Nanobody variants against a growth inhibitor from the Terrabacteria group

The target is a growth inhibitor from the Terrabacteria group: MMISSKPSIGDIWLAWVEFADHPNVGKVRPVVVIDVQNDTCTVVAAKITSKNLEVDSSGKCIPILDWATYGLRRPSYIRLDQKLELSFEKLLRDAPIGRLSRIYLDVISDALNNL

The starting nanobody, numbered sequentially and not by an antibody scheme, is the first parent: EVQLLESGGGEVQPGGSLRLSCAASGFPVSLAFMSWYRQAPGKQREWVSTIRRSGSTIYAESVKGRFTISRDNAKNTLYLQMSSLRAEDTAVYYCAAFIIESTGPGYDGVPAKKYWGQGTLVTVKP

Predicted complex (target, then binder):
Amino acid sequence: MMISSKPSIGDIWLAWVEFADHPNVGKVRPVVVIDVQNDTCTVVAAKITSKNLEVDSSGKCIPILDWATYGLRRPSYIRLDQKLELSFEKLLRDAPIGRLSRIYLDVISDALNNL
Amino acid sequence: EVQLLESGGGEVQPGGSLRLSCAASGFPVSLAFMSWYRQAPGKQREWVSTIRRSGSTIYAESVKGRFTISRDNAKNTLYLQMSSLRAEDTAVYYCAAFIIESTGPGYDGVPAKKYWGQGTLVTVKP
Repeated sequence: MMISSKPSIGDIWLAWVEFADHPNVGKVRPVVVIDVQNDTCTVVAAKITSKNLEVDSSGKCIPILDWATYGLRRPSYIRLDQKLELSFEKLLRDAPIGRLSRIYLDVISDALNNL
Repeated sequence: EVQLLESGGGEVQPGGSLRLSCAASGFPVSLAFMSWYRQAPGKQREWVSTIRRSGSTIYAESVKGRFTISRDNAKNTLYLQMSSLRAEDTAVYYCAAFIIESTGPGYDGVPAKKYWGQGTLVTVKP
């Protein structure tokens, strides 16, 4: 079931992500929601990247093997080491482009608990 | 050249209403994500409301039910109707436009830019 106006944990959204050192400039890119802070209208999200990554021994870079089923256009990775706090207006479109399966949510939860 | 010009600010009593306008040029408002932000003295700028390209609207919790964002595509103008104003709504209100630049395939995302107006002051008197 897709959420039409409110983000939920596990959603993949297209989001405005500003460059840290260049105000008002950034990219629209996919993120996965890992926490929702309704009181402040913000989410904690993990960056999704399609960059070719070297072997990740930290466990903080999770490959999305079935990326096409989530609306992604290329093989992609969840970067748990690159978390973002985003206000809701930075989540673009009227709905998420996909939602991660329970398996990924369990993997993410395990990775975050083993800091 | 993208330009955003806010107007309609002023002094108002608690419980009063104001309508802010933001005249846009250099792009059609219907193709951008248009937002209002505000900045109270000594505080960080905070998001107030957004109208998306689809026309759907979202609001910060602090203003939901009291403020209404809208646009007039023929006049290329963004509005903020403010009602039931409170002292905590006193701030400089800024219009912002978020525009996606289609400059070719991004390897890891699509470039975009945010533009700001000069601001208009809203004062809610005690």

All structures and binding outcomes here are computed predictions, and none comes from an experiment.

1. A112Y places a large aromatic ring in the binder's CDR3, where Ala112 rests against target Trp16 and makes a main-chain hydrogen bond with target Gly26. The change is predicted to be deleterious, and the parent is kept. The mutant has no reliable modelled binding arrangement. A likely reason is that backbone pairing holds position 112 too close to the target to leave room for tyrosine.

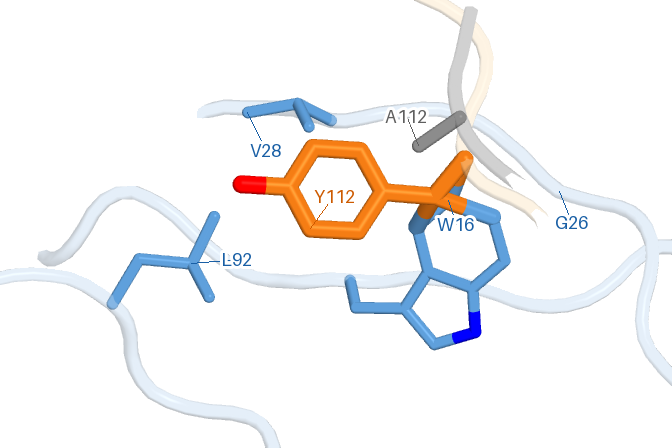
A112Y near target Trp16, Gly26, Val28 and Leu92, with the old side chain gray, the new one orange and target residues blue. Each close-up shows one of several predicted models, with close polar atoms joined by dashes; the description keeps to bonds found in a majority of the models.

2. D108S removes a negative charge from CDR3. Asp108 lies against target Arg29 and hydrogen-bonds to target Arg29, Thr49 and Ser50. The change is predicted to be neutral and is not retained. Ser108 only grazes target Val28 and Arg29, while other contacts shift: binder Trp47 gains target Phe88, for example, and binder Phe98 loses target Val28. The aspartate's polar bonds seem to contribute little overall, perhaps because water satisfies these groups about as well.

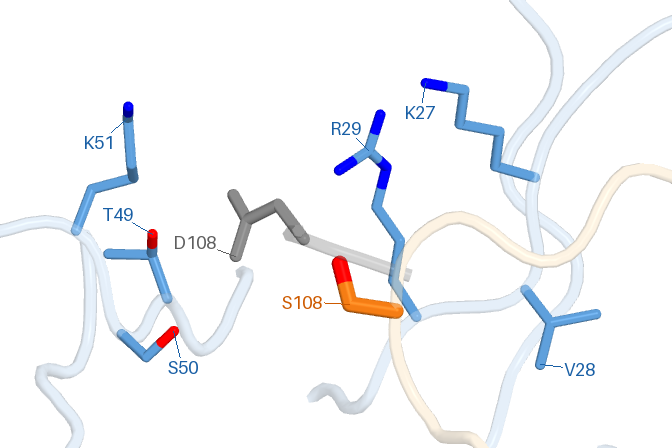
D108S beside target Val28, Arg29, Thr49 and Ser50.

3. V110I lengthens a CDR3 residue whose backbone pairs with that of target Val28. The mutant ranks about level with the parent, which stays. Ile110 makes the same main-chain hydrogen bond. Both side chains are beta-branched and suit an extended strand, which probably makes them interchangeable here.

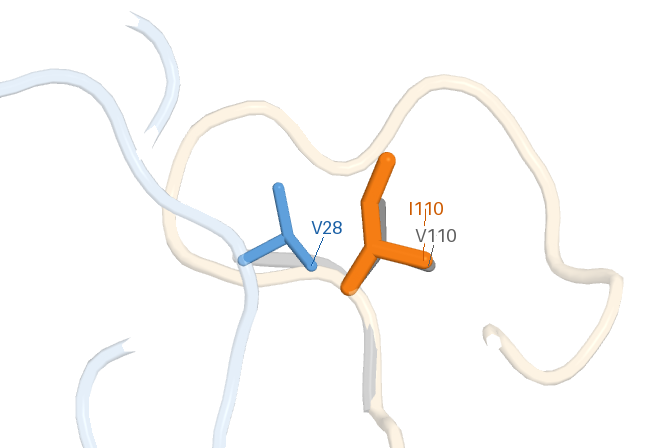
V110I beside target Val28.

4. Y107W and K114V both alter CDR3. Tyr107 only brushes target Ser50 and Arg74, whereas Lys114 lies against target Asn24 and pairs with its backbone. The calculation disfavors the mutant, and neither change is kept. It cannot be placed on the target with confidence. The larger ring may fit poorly, or valine may be a poor neighbor for the polar Asn24, but the effects cannot be separated.

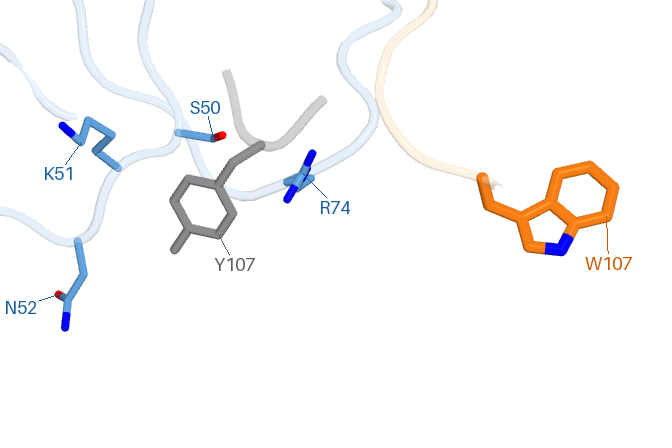
Y107W laid onto the parent's pose, with target Ser50, Lys51, Asn52 and Arg74.

5. G109Q, P111L and A112T change a short stretch of CDR3. Gly109 and Pro111 lightly touch the target between Gly26 and Arg29, and Ala112 contacts target Trp16 and bonds to the Gly26 backbone. The mutant comes out behind in the prediction and is dropped. No dependable complex emerges. Crowding at 112 would agree with the first mutant, although replacing a glycine and a proline could also reshape the loop.

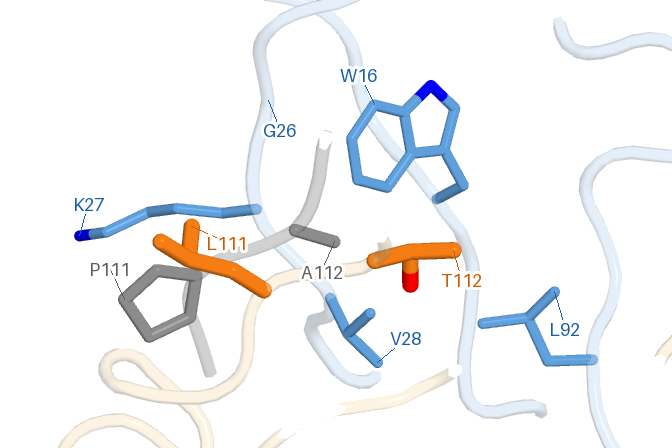
A112T and P111L with target Trp16, Gly26, Lys27, Val28 and Leu92.

6. R52T and I58V in CDR2 accompany V110T in CDR3. Arg52 forms a salt bridge with target Asp94 and lies along target Arg93, bonding to its backbone. Ile58 touches target Glu89, and Val110 pairs with target Val28. The mutant ranks lower, so the parent stands. Its modelled placement is too uncertain to give contacts. Threonine lacks the reach and charge of arginine, a plausible cause, though the other changes may contribute.

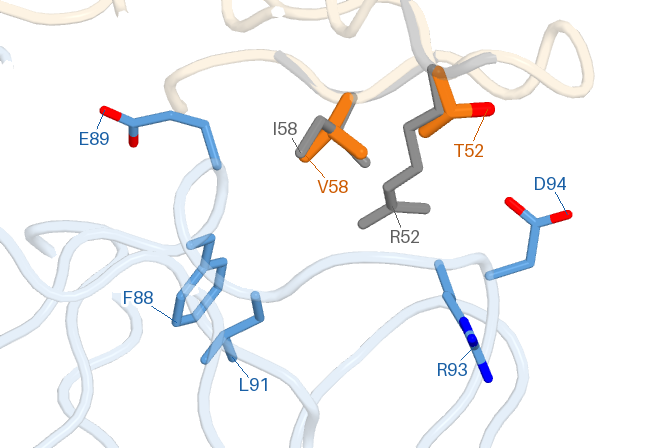
R52T and I58V laid onto the parent's pose, near target Glu89, Arg93 and Asp94.

7. A112G removes the methyl group with which Ala112 meets target Trp16, beside the main-chain bond to target Gly26. The result is a large predicted gain, and this mutant becomes the parent. Gly112 gives up the Trp16 contact but keeps the bond, and binder Gly109 now pairs with the backbone of target Val28. Binder Trp47 and Tyr107 gain target Phe88 and Leu14, respectively, while binder Asp108 loses target Ser50 and binder Phe98 loses target Val28. Even a methyl group, it seems, may keep CDR3 from settling along the target strand.

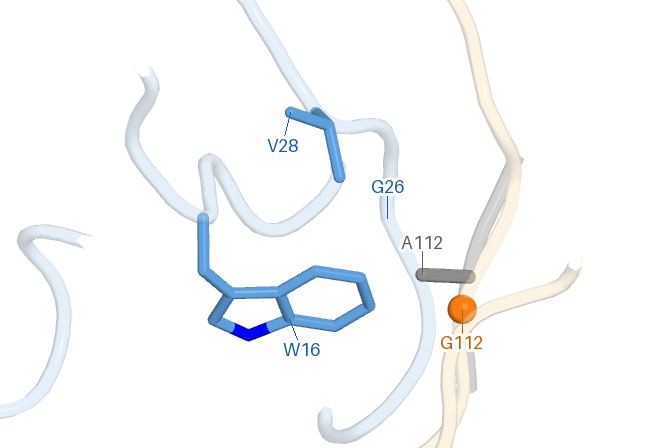
A112G with target Trp16, Gly26 and Val28.

8. S56N in CDR2 is combined with K114S in CDR3. Ser56 touches target Met2 and hydrogen-bonds to target Asp94, while Lys114 pairs with target Asn24. The prediction is essentially unchanged, and the parent remains. Asn56 rests on Asp94 without the hydrogen bond, whereas Ser114 keeps the backbone pairing and adds a bond to Asn24. Binder Trp47 loses target Phe88. Small gains and losses may cancel.

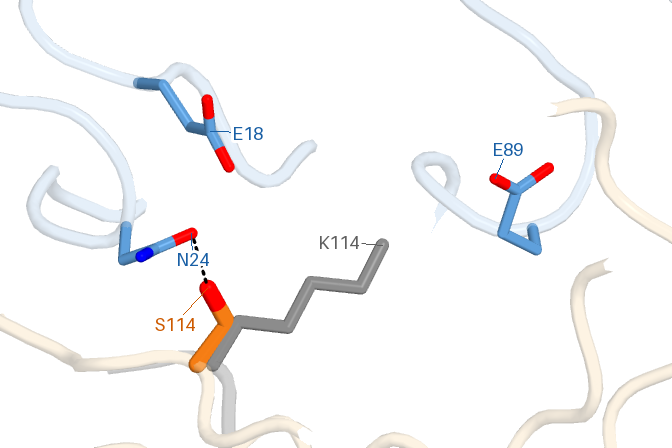
K114S with target Glu18, Asn24 and Glu89.

9. R52Y exchanges the CDR2 arginine for an aromatic residue. In the current parent, Arg52 hydrogen-bonds to target Ser4 and to the backbones of target Leu91 and Arg93, besides its salt bridge with target Asp94. The change is strongly disfavored by the calculation and is discarded. No trustworthy bound structure results. Tyrosine's single hydroxyl presumably cannot replace a charged guanidinium group that donates hydrogen bonds in several directions.

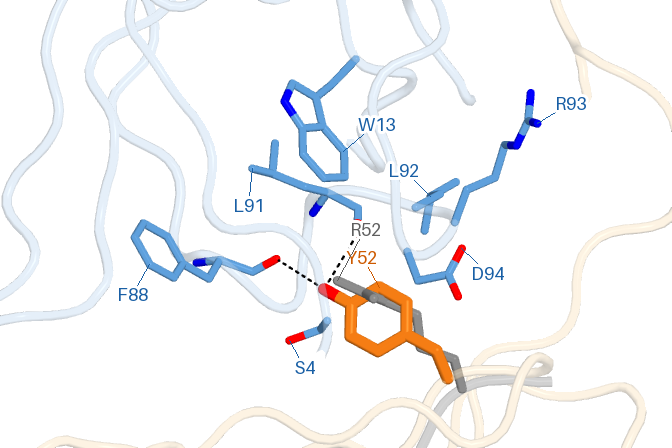
R52Y among target Ser4, Leu91, Arg93 and Asp94.

10. G109L and G112L add branched hydrophobic side chains to the CDR3 glycines that pair with the backbones of target Val28 and Gly26, respectively. The predicted loss is large, and both glycines stay. The model leaves the mode of binding unresolved. Leucine at 112 probably obstructs the close approach of the backbones, consistent with every other variant there, but the part played by 109 is unknown.

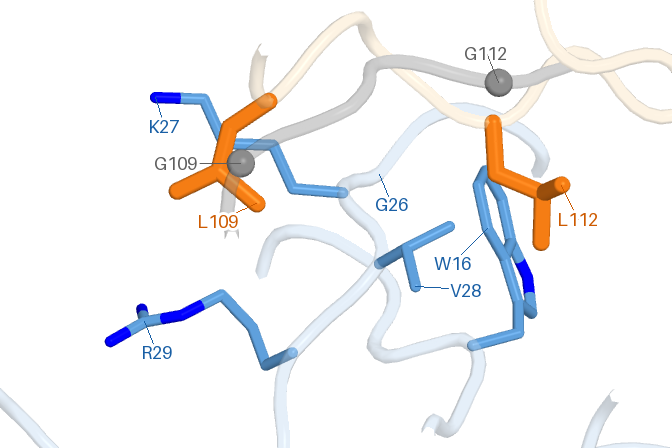
G112L and G109L laid onto the parent's pose, with target Trp16 and Gly26 through Arg29.

11. R52D reverses the charge of the CDR2 residue that links target Ser4, Leu91, Arg93 and Asp94. The mutant ranks far lower and is set aside. Its position on the target is uncertain, but a short carboxylate would be expected to lose arginine's hydrogen bonds and repel Asp94. Taken with the tyrosine and threonine mutants, this suggests that the site needs a long, positively charged donor.

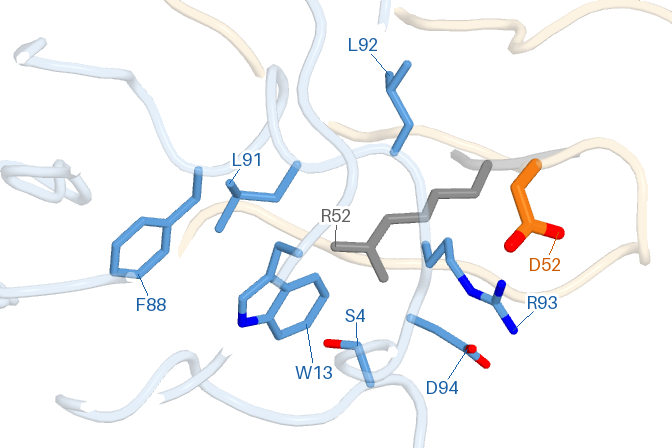
R52D among target Ser4, Leu91, Arg93 and Asp94.

12. V110T, now alone, puts a hydroxyl in place of a methyl on the CDR3 valine that touches target Val28 and pairs with its backbone. It is predicted to be neutral, and valine is retained. Thr110 preserves both interactions. Nearby, binder Gly106 bonds to target Arg93 and binder Asp108 forms a salt bridge with target Arg29, while binder Tyr107 leaves target Leu14. Backbone geometry appears to matter more at 110 than polarity, so the loss in mutant 6 probably arises in CDR2.

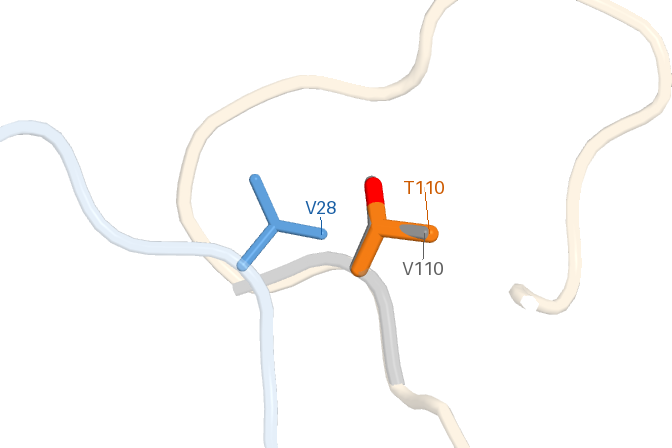
V110T beside target Val28.

13. F98L and G106D both fall in CDR3. Phe98 sits against target Trp16 and Leu92, and Gly106 has no persistent partner. The mutant comes out far ahead in the prediction and becomes the parent. Leu98 keeps both hydrophobic contacts, and Asp106 forms a salt bridge with target Arg73. Binder Thr50 also meets target Glu89, and binder Asp108 meets target Leu14. The new charge pair is an attractive explanation, but leucine may also fit better, and neither change is tested alone.

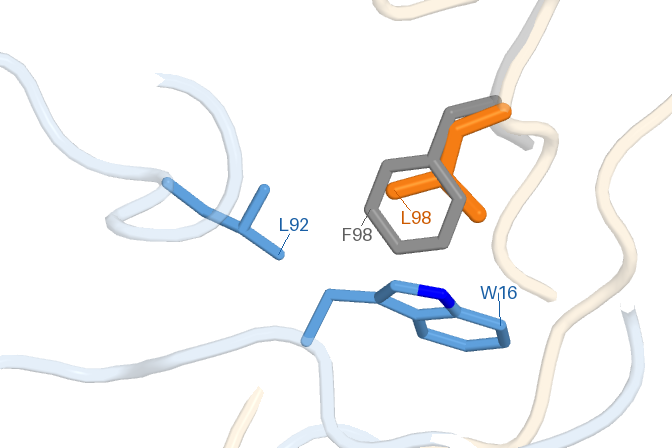
F98L with target Trp16 and Leu92.

14. I100L, Y107I and D108W redistribute bulk within CDR3. In this parent, Ile100 touches target Val28, and Tyr107 touches target Val28, Leu92 and Arg93. Asp108 contacts target Leu14 and makes a salt bridge with target Arg74. The combination is predicted to be beneficial and is carried forward. Leu100 reaches target Trp16 as well as Val28, and Ile107 lies on Leu14, Val28 and Leu92. Trp108 spreads over target Leu14, Pro30, Leu72, Arg73 and Ile97. Burying this largely nonpolar surface probably outweighs the lost salt bridge, although the gain can be assigned only to the changes together.

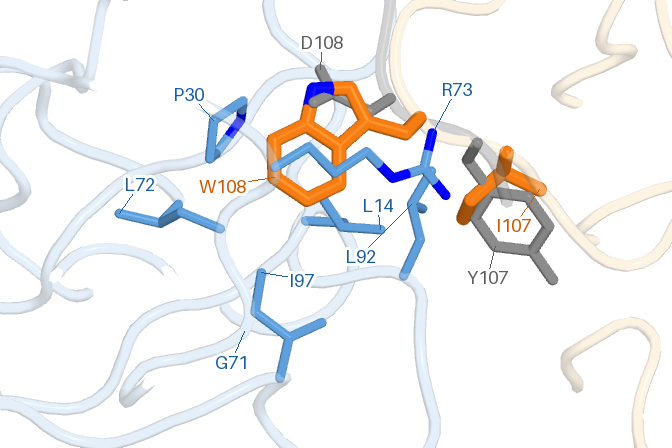
D108W and Y107I with target Leu14, Pro30, Leu72, Arg73, Leu92 and Ile97.

15. T50R and S54Y enlarge two CDR2 residues. Thr50 rests against target Glu89, and Ser54 hydrogen-bonds to target Asp94. The mutant ranks lower, and the parent is kept. Arg50 still touches Glu89 and bonds to the backbones of target Glu89 and Leu91, but Tyr54 scarcely contacts Asp94. Binder Lys114 gains a salt bridge with Glu89. The added contacts do not explain the result; losing the serine's bond or accommodating the larger side chains may cost more than they return.

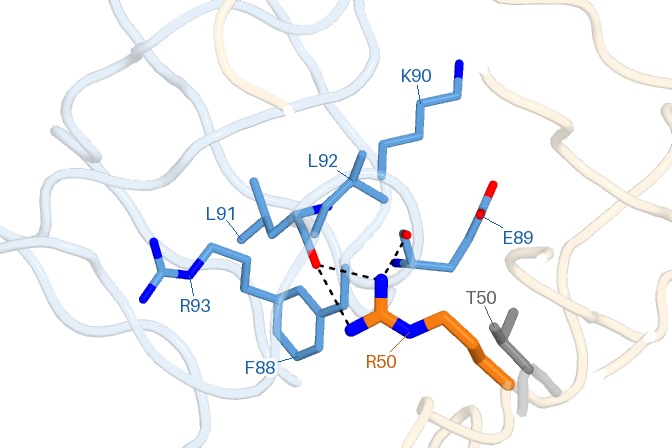
T50R beside target Phe88 through Arg93.

The best design is mutant 14, which carries F98L, I100L, G106D, Y107I, D108W and A112G. It ranks far above the starting nanobody in predicted binding, and its interface is modelled with confidence. Its sequence is: EVQLLESGGGEVQPGGSLRLSCAASGFPVSLAFMSWYRQAPGKQREWVSTIRRSGSTIYAESVKGRFTISRDNAKNTLYLQMSSLRAEDTAVYYCAALILESTGPDIWGVPGKKYWGQGTLVTVKP

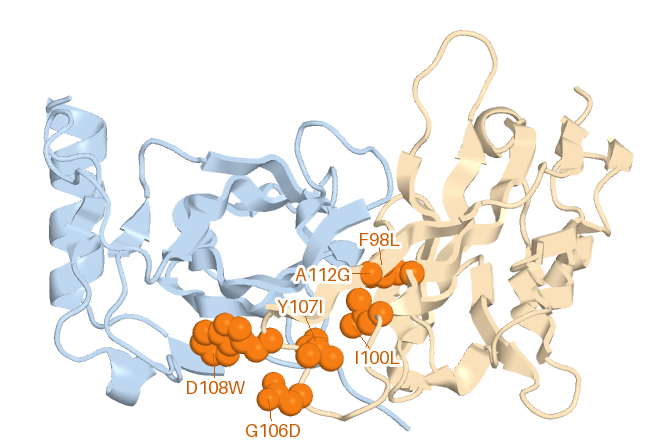
The final complex, with the target pale blue, the binder pale orange and the side chains that differ from the start as orange spheres.

The predictions favor a binder whose CDR3 pairs its backbone with target Asn24, Gly26 and Val28, through positions 109, 110, 112 and 114. Glycine is strongly preferred at 112, while valine, isoleucine and threonine all serve at 110. Beside this strand, the favored combination places Leu98, Leu100, Ile107 and Trp108 over the target's nonpolar surface of Leu14, Trp16, Val28, Pro30 and Leu92, with binder Asp106 facing target Arg73.

In CDR2, the predictions favor Arg52 to engage target Asp94 and the neighboring backbone, supported by the small hydrogen-bonding Ser54 and Ser56. Binder Tyr37, Trp47, Thr50 and Ile58 surround target Glu89 in the model, although none is varied alone. The calculation most clearly disfavors bulk at 112 and replacement of Arg52, and it also counts against enlarging 50 and 54 together.